User: The target is Photobacterium alkyl hydroperoxide reductase AhpD: MSVIDDQIALLSSLLTKQTDLTNDNLVYATWAAALNSQSKYVVENISKQIKRPDVDTLQDIEYAISRMGVTNPYFIARQFVDIKQGGSLNSLHFQPLHALNIKNETAYHYACVVVSLMNGGHMCLASHVNSLLERNETEQSIDAAMRLAAVCCSLSKRTFIDDILNNNH

The starting design is a 72-residue minibinder: MRRRRKRELIRLVRRAVRGEPGGLTPEDVESFDEDEVRFLIAFLEAGEVQTKTAIRLLRAARARLAELEAAA

The two are predicted to dock like this:
Amino acid sequence: MSVIDDQIALLSSLLTKQTDLTNDNLVYATWAAALNSQSKYVVENISKQIKRPDVDTLQDIEYAISRMGVTNPYFIARQFVDIKQGGSLNSLHFQPLHALNIKNETAYHYACVVVSLMNGGHMCLASHVNSLLERNETEQSIDAAMRLAAVCCSLSKRTFIDDILNNNH
Amino acid sequence: MRRRRKRELIRLVRRAVRGEPGGLTPEDVESFDEDEVRFLIAFLEAGEVQTKTAIRLLRAARARLAELEAAA
Repeated sequence: MSVIDDQIALLSSLLTKQTDLTNDNLVYATWAAALNSQSKYVVENISKQIKRPDVDTLQDIEYAISRMGVTNPYFIARQFVDIKQGGSLNSLHFQPLHALNIKNETAYHYACVVVSLMNGGHMCLASHVNSLLERNETEQSIDAAMRLAAVCCSLSKRTFIDDILNNNH
Repeated sequence: MRRRRKRELIRLVRRAVRGEPGGLTPEDVESFDEDEVRFLIAFLEAGEVQTKTAIRLLRAARARLAELEAAA
């Protein structure tokens, strides 16, 4: 028994067994988590079960990672800083979402949920979840994406832990 | 603004986007104070909203903020 057996089982179940988060929504959530984790261990594990998506899908995922990298800290910070200037996507120089030629908008929001959870961007997380709910996505599917993000956060630590504890360096 | 009120606004938006009774309406937003309207705008902007209900709420919140700023 390995100390990460539960996390490996959860990831495997989410990718191969559960039926709530499927198709493009699963692909976007999974690869957003893998790429946002910055962990080769996570990417390698996920690549074995879900192939690297095409360039258009990767572009949507990269938008989610890049844009949430700004909005996650910015909108959390504004909950603690009481200033009137700013507080809009325009103040962040964001083009409107429709101008980005997003291939799959529902799946993009799943990527944003995953990235926001991993970054601690709780305000963006809640708001993107609402967008999914308005698109008639189920709570079961959204929770699956959240569990996927959480397990990738855990597994992302393995490269450093294994490096330190294996005396390979 | 108090944490309880922030949580309540998030719940009201969620009810609205789910089409449930008692959700936040554009009419409700017309009577918001400055703290409430600024929080609502920030919440909706943070989610990059583009869906019908969320956009209607954002437009109402922006209009209310402009009204409050003109009165100050």

How does it sit?

Expert: All structures and binding changes here are computed predictions, not measurements. Residues I name from 67 upward are the target's; lower numbers are the binder's.

The binder's third helix lays Phe39, Ala42, Phe43 and Ala46 against a largely nonpolar patch around Phe75 and Met123. In the following loop, Glu48 forms a salt bridge with Arg67. The first helix reaches Leu133 and Glu139, and the fourth hydrogen-bonds to Glu134. This design is the first baseline.

User: How does the mutant with tryptophan in place of Phe43 and leucine in place of Ala46 compare?

Expert: It is predicted to bind far more weakly. Phe43 rests on Met123, Ala126 and Ser127, and Ala46 on Phe75, Met123 and Cys124. With both enlarged, no reliable bound arrangement emerges. Crowding is plausible, though neither mutation can be blamed individually.

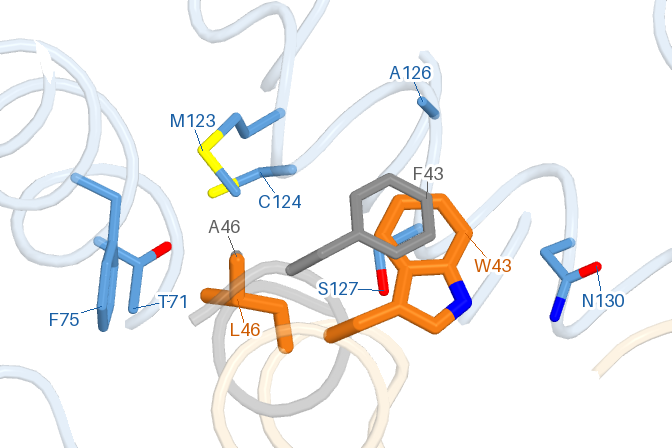
Tryptophan in place of Phe43 and leucine in place of Ala46 near Phe75, Met123 and Ser127, with old side chains gray, new ones orange and target residues blue. In every panel, a dashed line is a polar contact in that particular model; the text counts only contacts that most of the models share.

User: Would methionine in place of Arg18 and histidine in place of Gly47 strengthen the grip?

Expert: No, the modelled grip weakens sharply, again without a dependable placement. Methionine cannot form Arg18's salt bridge with Glu139. Gly47's backbone hydrogen-bonds to Ser127 and His128, so a ring there may lack room.

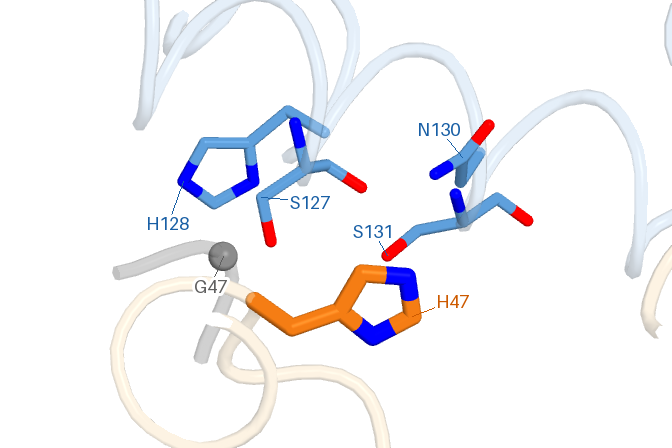
Histidine in place of Gly47, beside Ser127 and His128.

User: Is proline in place of Phe39, with arginine in place of Thr51, an improvement?

Expert: No, a predicted regression. Proline, which tends to disrupt helices, loses Phe39's contacts with Gln79 and Met123. In the loop, arginine gives up Thr51's hydrogen bond to Glu134 and brings positive charge near Arg135. Either could hurt.

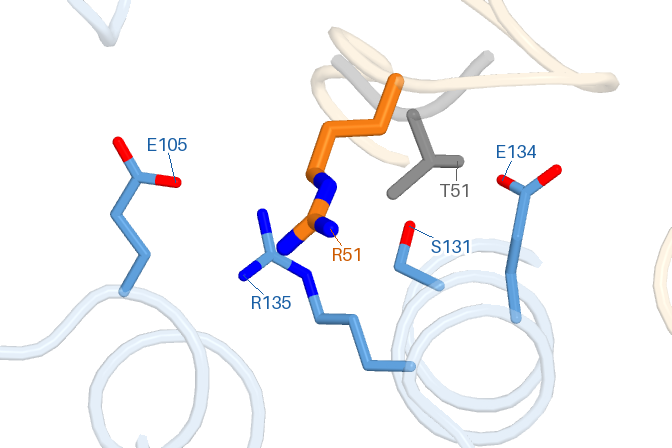
Arginine in place of Thr51, near Glu134 and Arg135.

User: Is tyrosine in place of Arg18, with asparagine in place of Phe39, bad news?

Expert: Yes, very bad news for predicted binding. Tyrosine still leans on Leu133 but trades the Glu139 salt bridge for a hydrogen bond. Small, polar asparagine makes no lasting contact where Phe39 covered Met123.

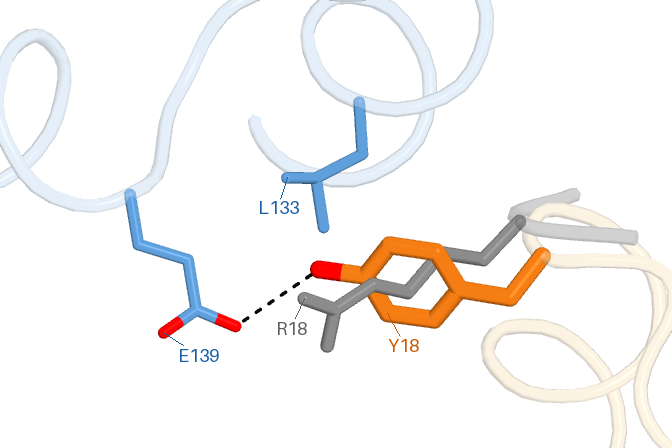
Tyrosine in place of Arg18, with Leu133 and Glu139.

User: How does asparagine in place of Phe39 fare with arginine in place of Thr53?

Expert: Expected binding is weaker than the baseline's. Asparagine only grazes Met123. At the fourth helix's start, arginine keeps the backbone hydrogen bond to Glu134 but loses threonine's side-chain one, and forms no salt bridge despite its opposite charge.

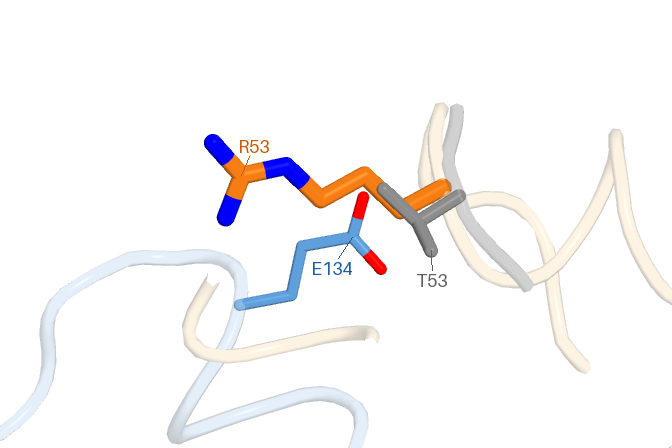
Arginine in place of Thr53, beside Glu134.

User: Would isoleucine in place of Val17 tighten the hold?

Expert: No, the computed hold is much weaker. Val17, in the first helix, fits against Asn130 and Glu134; isoleucine keeps only Glu134. Arg14 picks up Asn130, while Glu48 leaves Met68. A tight fit may matter here, though these shifts hardly explain so large a drop.

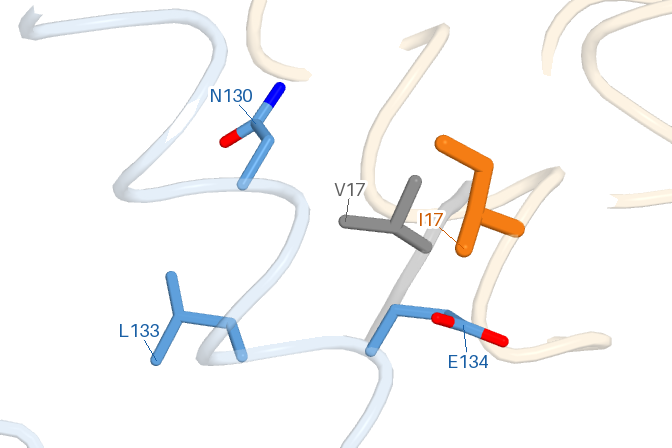
Isoleucine in place of Val17, near Asn130 and Glu134.

User: Does glutamine in place of Ala42 improve binding?

Expert: Yes, it is a predicted improvement. Alanine touches only Phe75. Glutamine keeps that contact, extends to Gly87 and Arg78, and hydrogen-bonds to the latter. Its length and polar tip seem to suit the patch's edge. This mutant becomes the baseline.

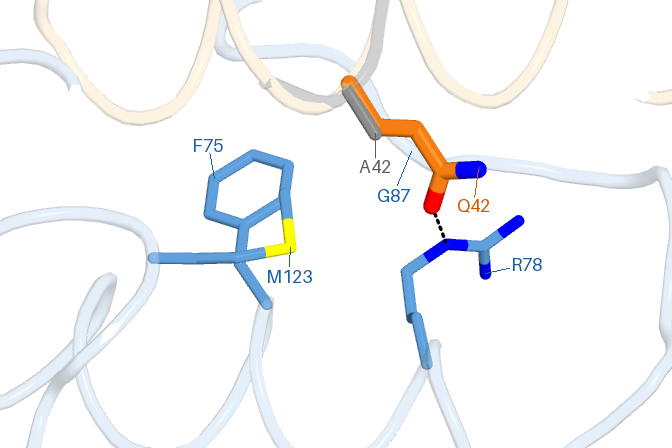
Glutamine in place of Ala42, with Phe75, Arg78 and Gly87.

User: Does it hurt to put asparagine in place of both Val17 and Arg18?

Expert: Yes, predicted binding suffers greatly. Position 17 loses Asn130, and position 18, now short and neutral, loses its Glu139 salt bridge and scarcely reaches Leu133. Thr53's hydrogen bonds to Glu134 also disappear.

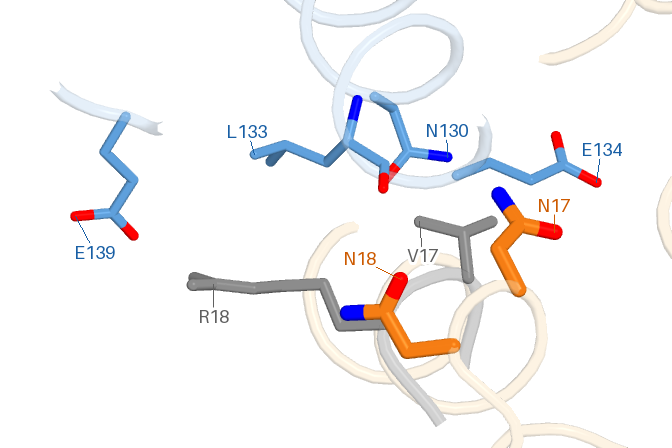
Asparagine in place of Val17 and Arg18, near Asn130, Leu133 and Glu139.

User: How does threonine in place of Arg14, with alanine in place of Val49, compare?

Expert: It is modelled to bind more tightly. In the first helix, threonine exchanges Arg14's contact with Leu133 for a hydrogen bond to Asn130. In the loop, Val49 only brushes Ser127 and Ser131, so alanine sacrifices little. The new bond may help, but the effects cannot be separated. Both mutations join the baseline.

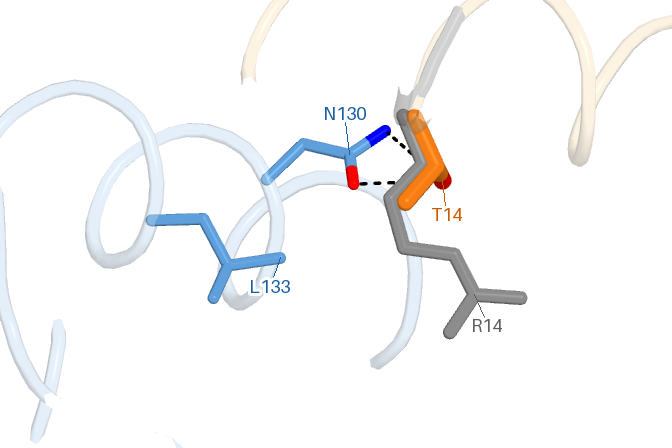
Threonine in place of Arg14, near Asn130 and Leu133.

User: Would proline in place of Gly47 strengthen the grip?

Expert: No, it greatly weakens the predicted grip. Proline touches Ser127, but the backbone hydrogen bonding at this helix end is gone, Glu48 leaves His128 and Gln50 leaves Leu97. Proline lacks an amide hydrogen and, like histidine, adds bulk where there seems little space.

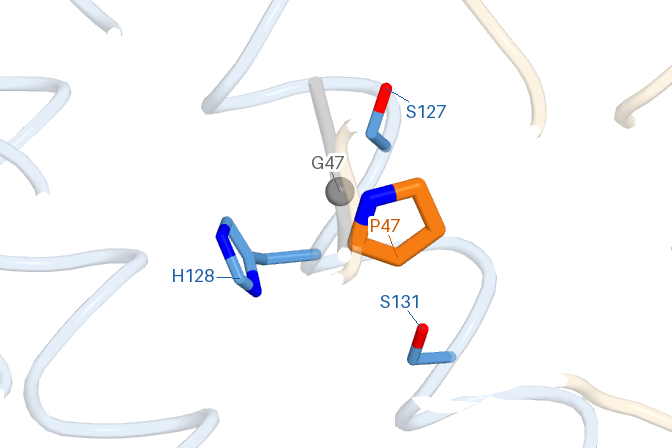
Proline in place of Gly47, beside Ser127 and His128.

User: Is glutamate in place of Arg18, with arginine in place of Glu45, an improvement?

Expert: No, a large computed regression. Position 18 now faces Glu139 with like charge. In the third helix, Glu45 lies against Ser88 and Leu89 and hydrogen-bonds to Leu89's backbone; arginine abandons these for Phe75. Gln42 also loses its bond to Arg78.

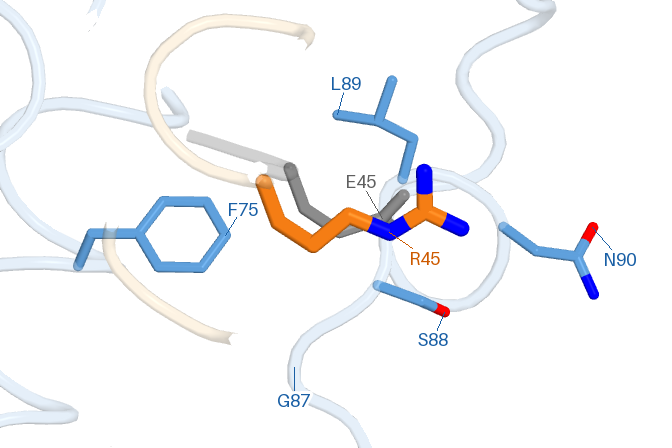
Arginine in place of Glu45, near Phe75, Ser88 and Leu89.

User: Is glutamate in place of Arg38, with methionine in place of Phe39, bad news?

Expert: Yes, predicted binding falls steeply. Glutamate replaces Arg38's packing and hydrogen bond at Lys84 with a salt bridge, but methionine loses Gln79 and hardly meets Met123. Being nonpolar may not suffice at position 39, though the paired mutation leaves that uncertain.

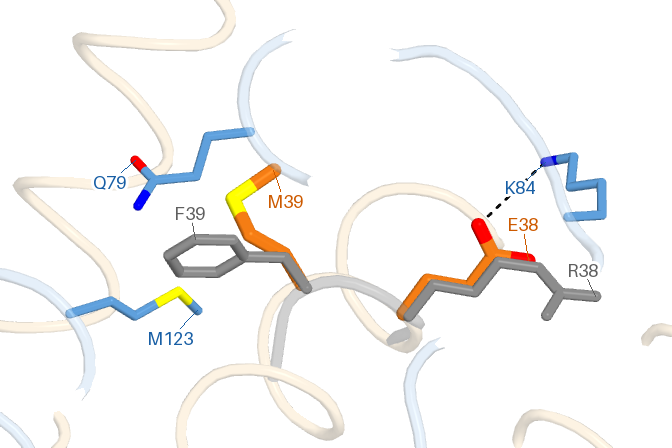
Glutamate in place of Arg38 and methionine in place of Phe39, with Gln79, Lys84 and Met123.

User: How does tryptophan in place of Lys6, with leucine in place of Phe43, bind?

Expert: More weakly than the baseline, by prediction. In the first helix, tryptophan rests on Gln79 without Lys6's hydrogen bonds to it. Leucine keeps Met123 and Ser127 but misses Ala126, perhaps filling the space less well than a ring.

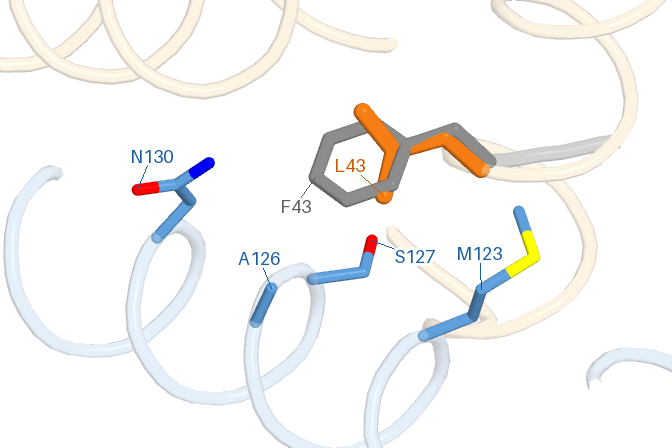
Leucine in place of Phe43, near Met123, Ala126 and Ser127.

User: Would lysine in place of Glu45 strengthen binding?

Expert: No, expected binding is far weaker. Lysine only skims Ser88 and Leu89, and Phe39 loses Gln79. Like arginine, it drops the hydrogen bond to Leu89's backbone, suggesting this spot needs an acceptor such as glutamate.

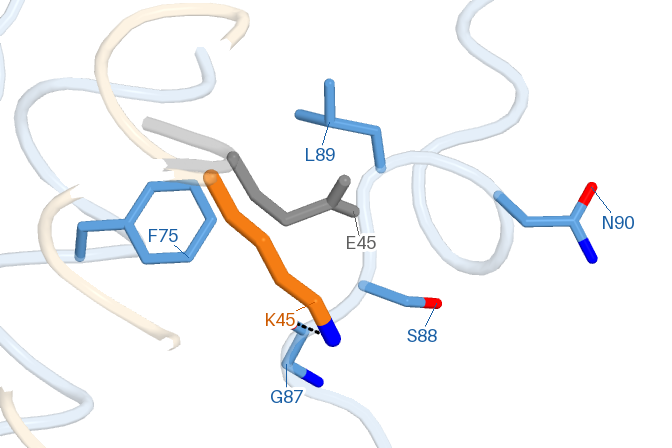
Lysine in place of Glu45, beside Ser88 and Leu89.

User: Is phenylalanine in place of Leu44, with aspartate in place of Gln50, an improvement?

Expert: Yes, a predicted improvement. Position 44, in the third helix, just brushes Ser127 either way. In the loop, aspartate keeps Gln50's contact with Leu97 and adds a hydrogen bond to His109 and a salt bridge with Arg135. These may outweigh repulsion from nearby Glu105, though aspartate is not tested alone. Both mutations are kept.

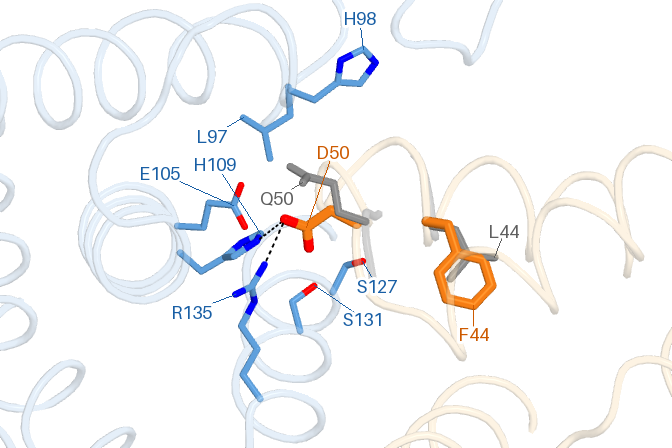
Aspartate in place of Gln50 and phenylalanine in place of Leu44, with Glu105, His109, Ser127 and Arg135.

User: Which design is best overall?

Expert: That last mutant, carrying Thr14, Gln42, Phe44, Ala49 and Asp50. It has a confidently modelled interface and is predicted to bind far better than the starting design.

Its sequence is: MRRRRKRELIRLVTRAVRGEPGGLTPEDVESFDEDEVRFLIQFFEAGEADTKTAIRLLRAARARLAELEAAA

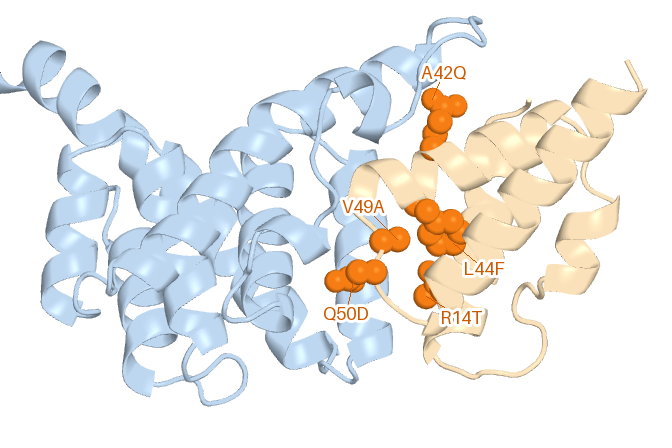
The final complex, with the target pale blue, the binder pale orange and side chains that differ from the start as orange spheres.

User: What does this target want from a binder?

Expert: The predictions favor phenylalanines at 39 and 43 against Met123, with small Ala46 and Gly47 alongside. Around them, they favor glutamine at 42 for Arg78, glutamate at 45 for Leu89's backbone, valine at 17 against Asn130 and Glu134, and arginine at 18 for Glu139. Glu48 keeps its pairing with Arg67, while Thr51 and Thr53 hydrogen-bond to Glu134. Threonine at 14 and aspartate at 50 also look useful.

They disfavor proline at 47, positive charge at 45 and even slightly more bulk at 17. Replacing Arg18, Phe39 or Phe43 also looks costly, though that evidence comes only from paired mutations.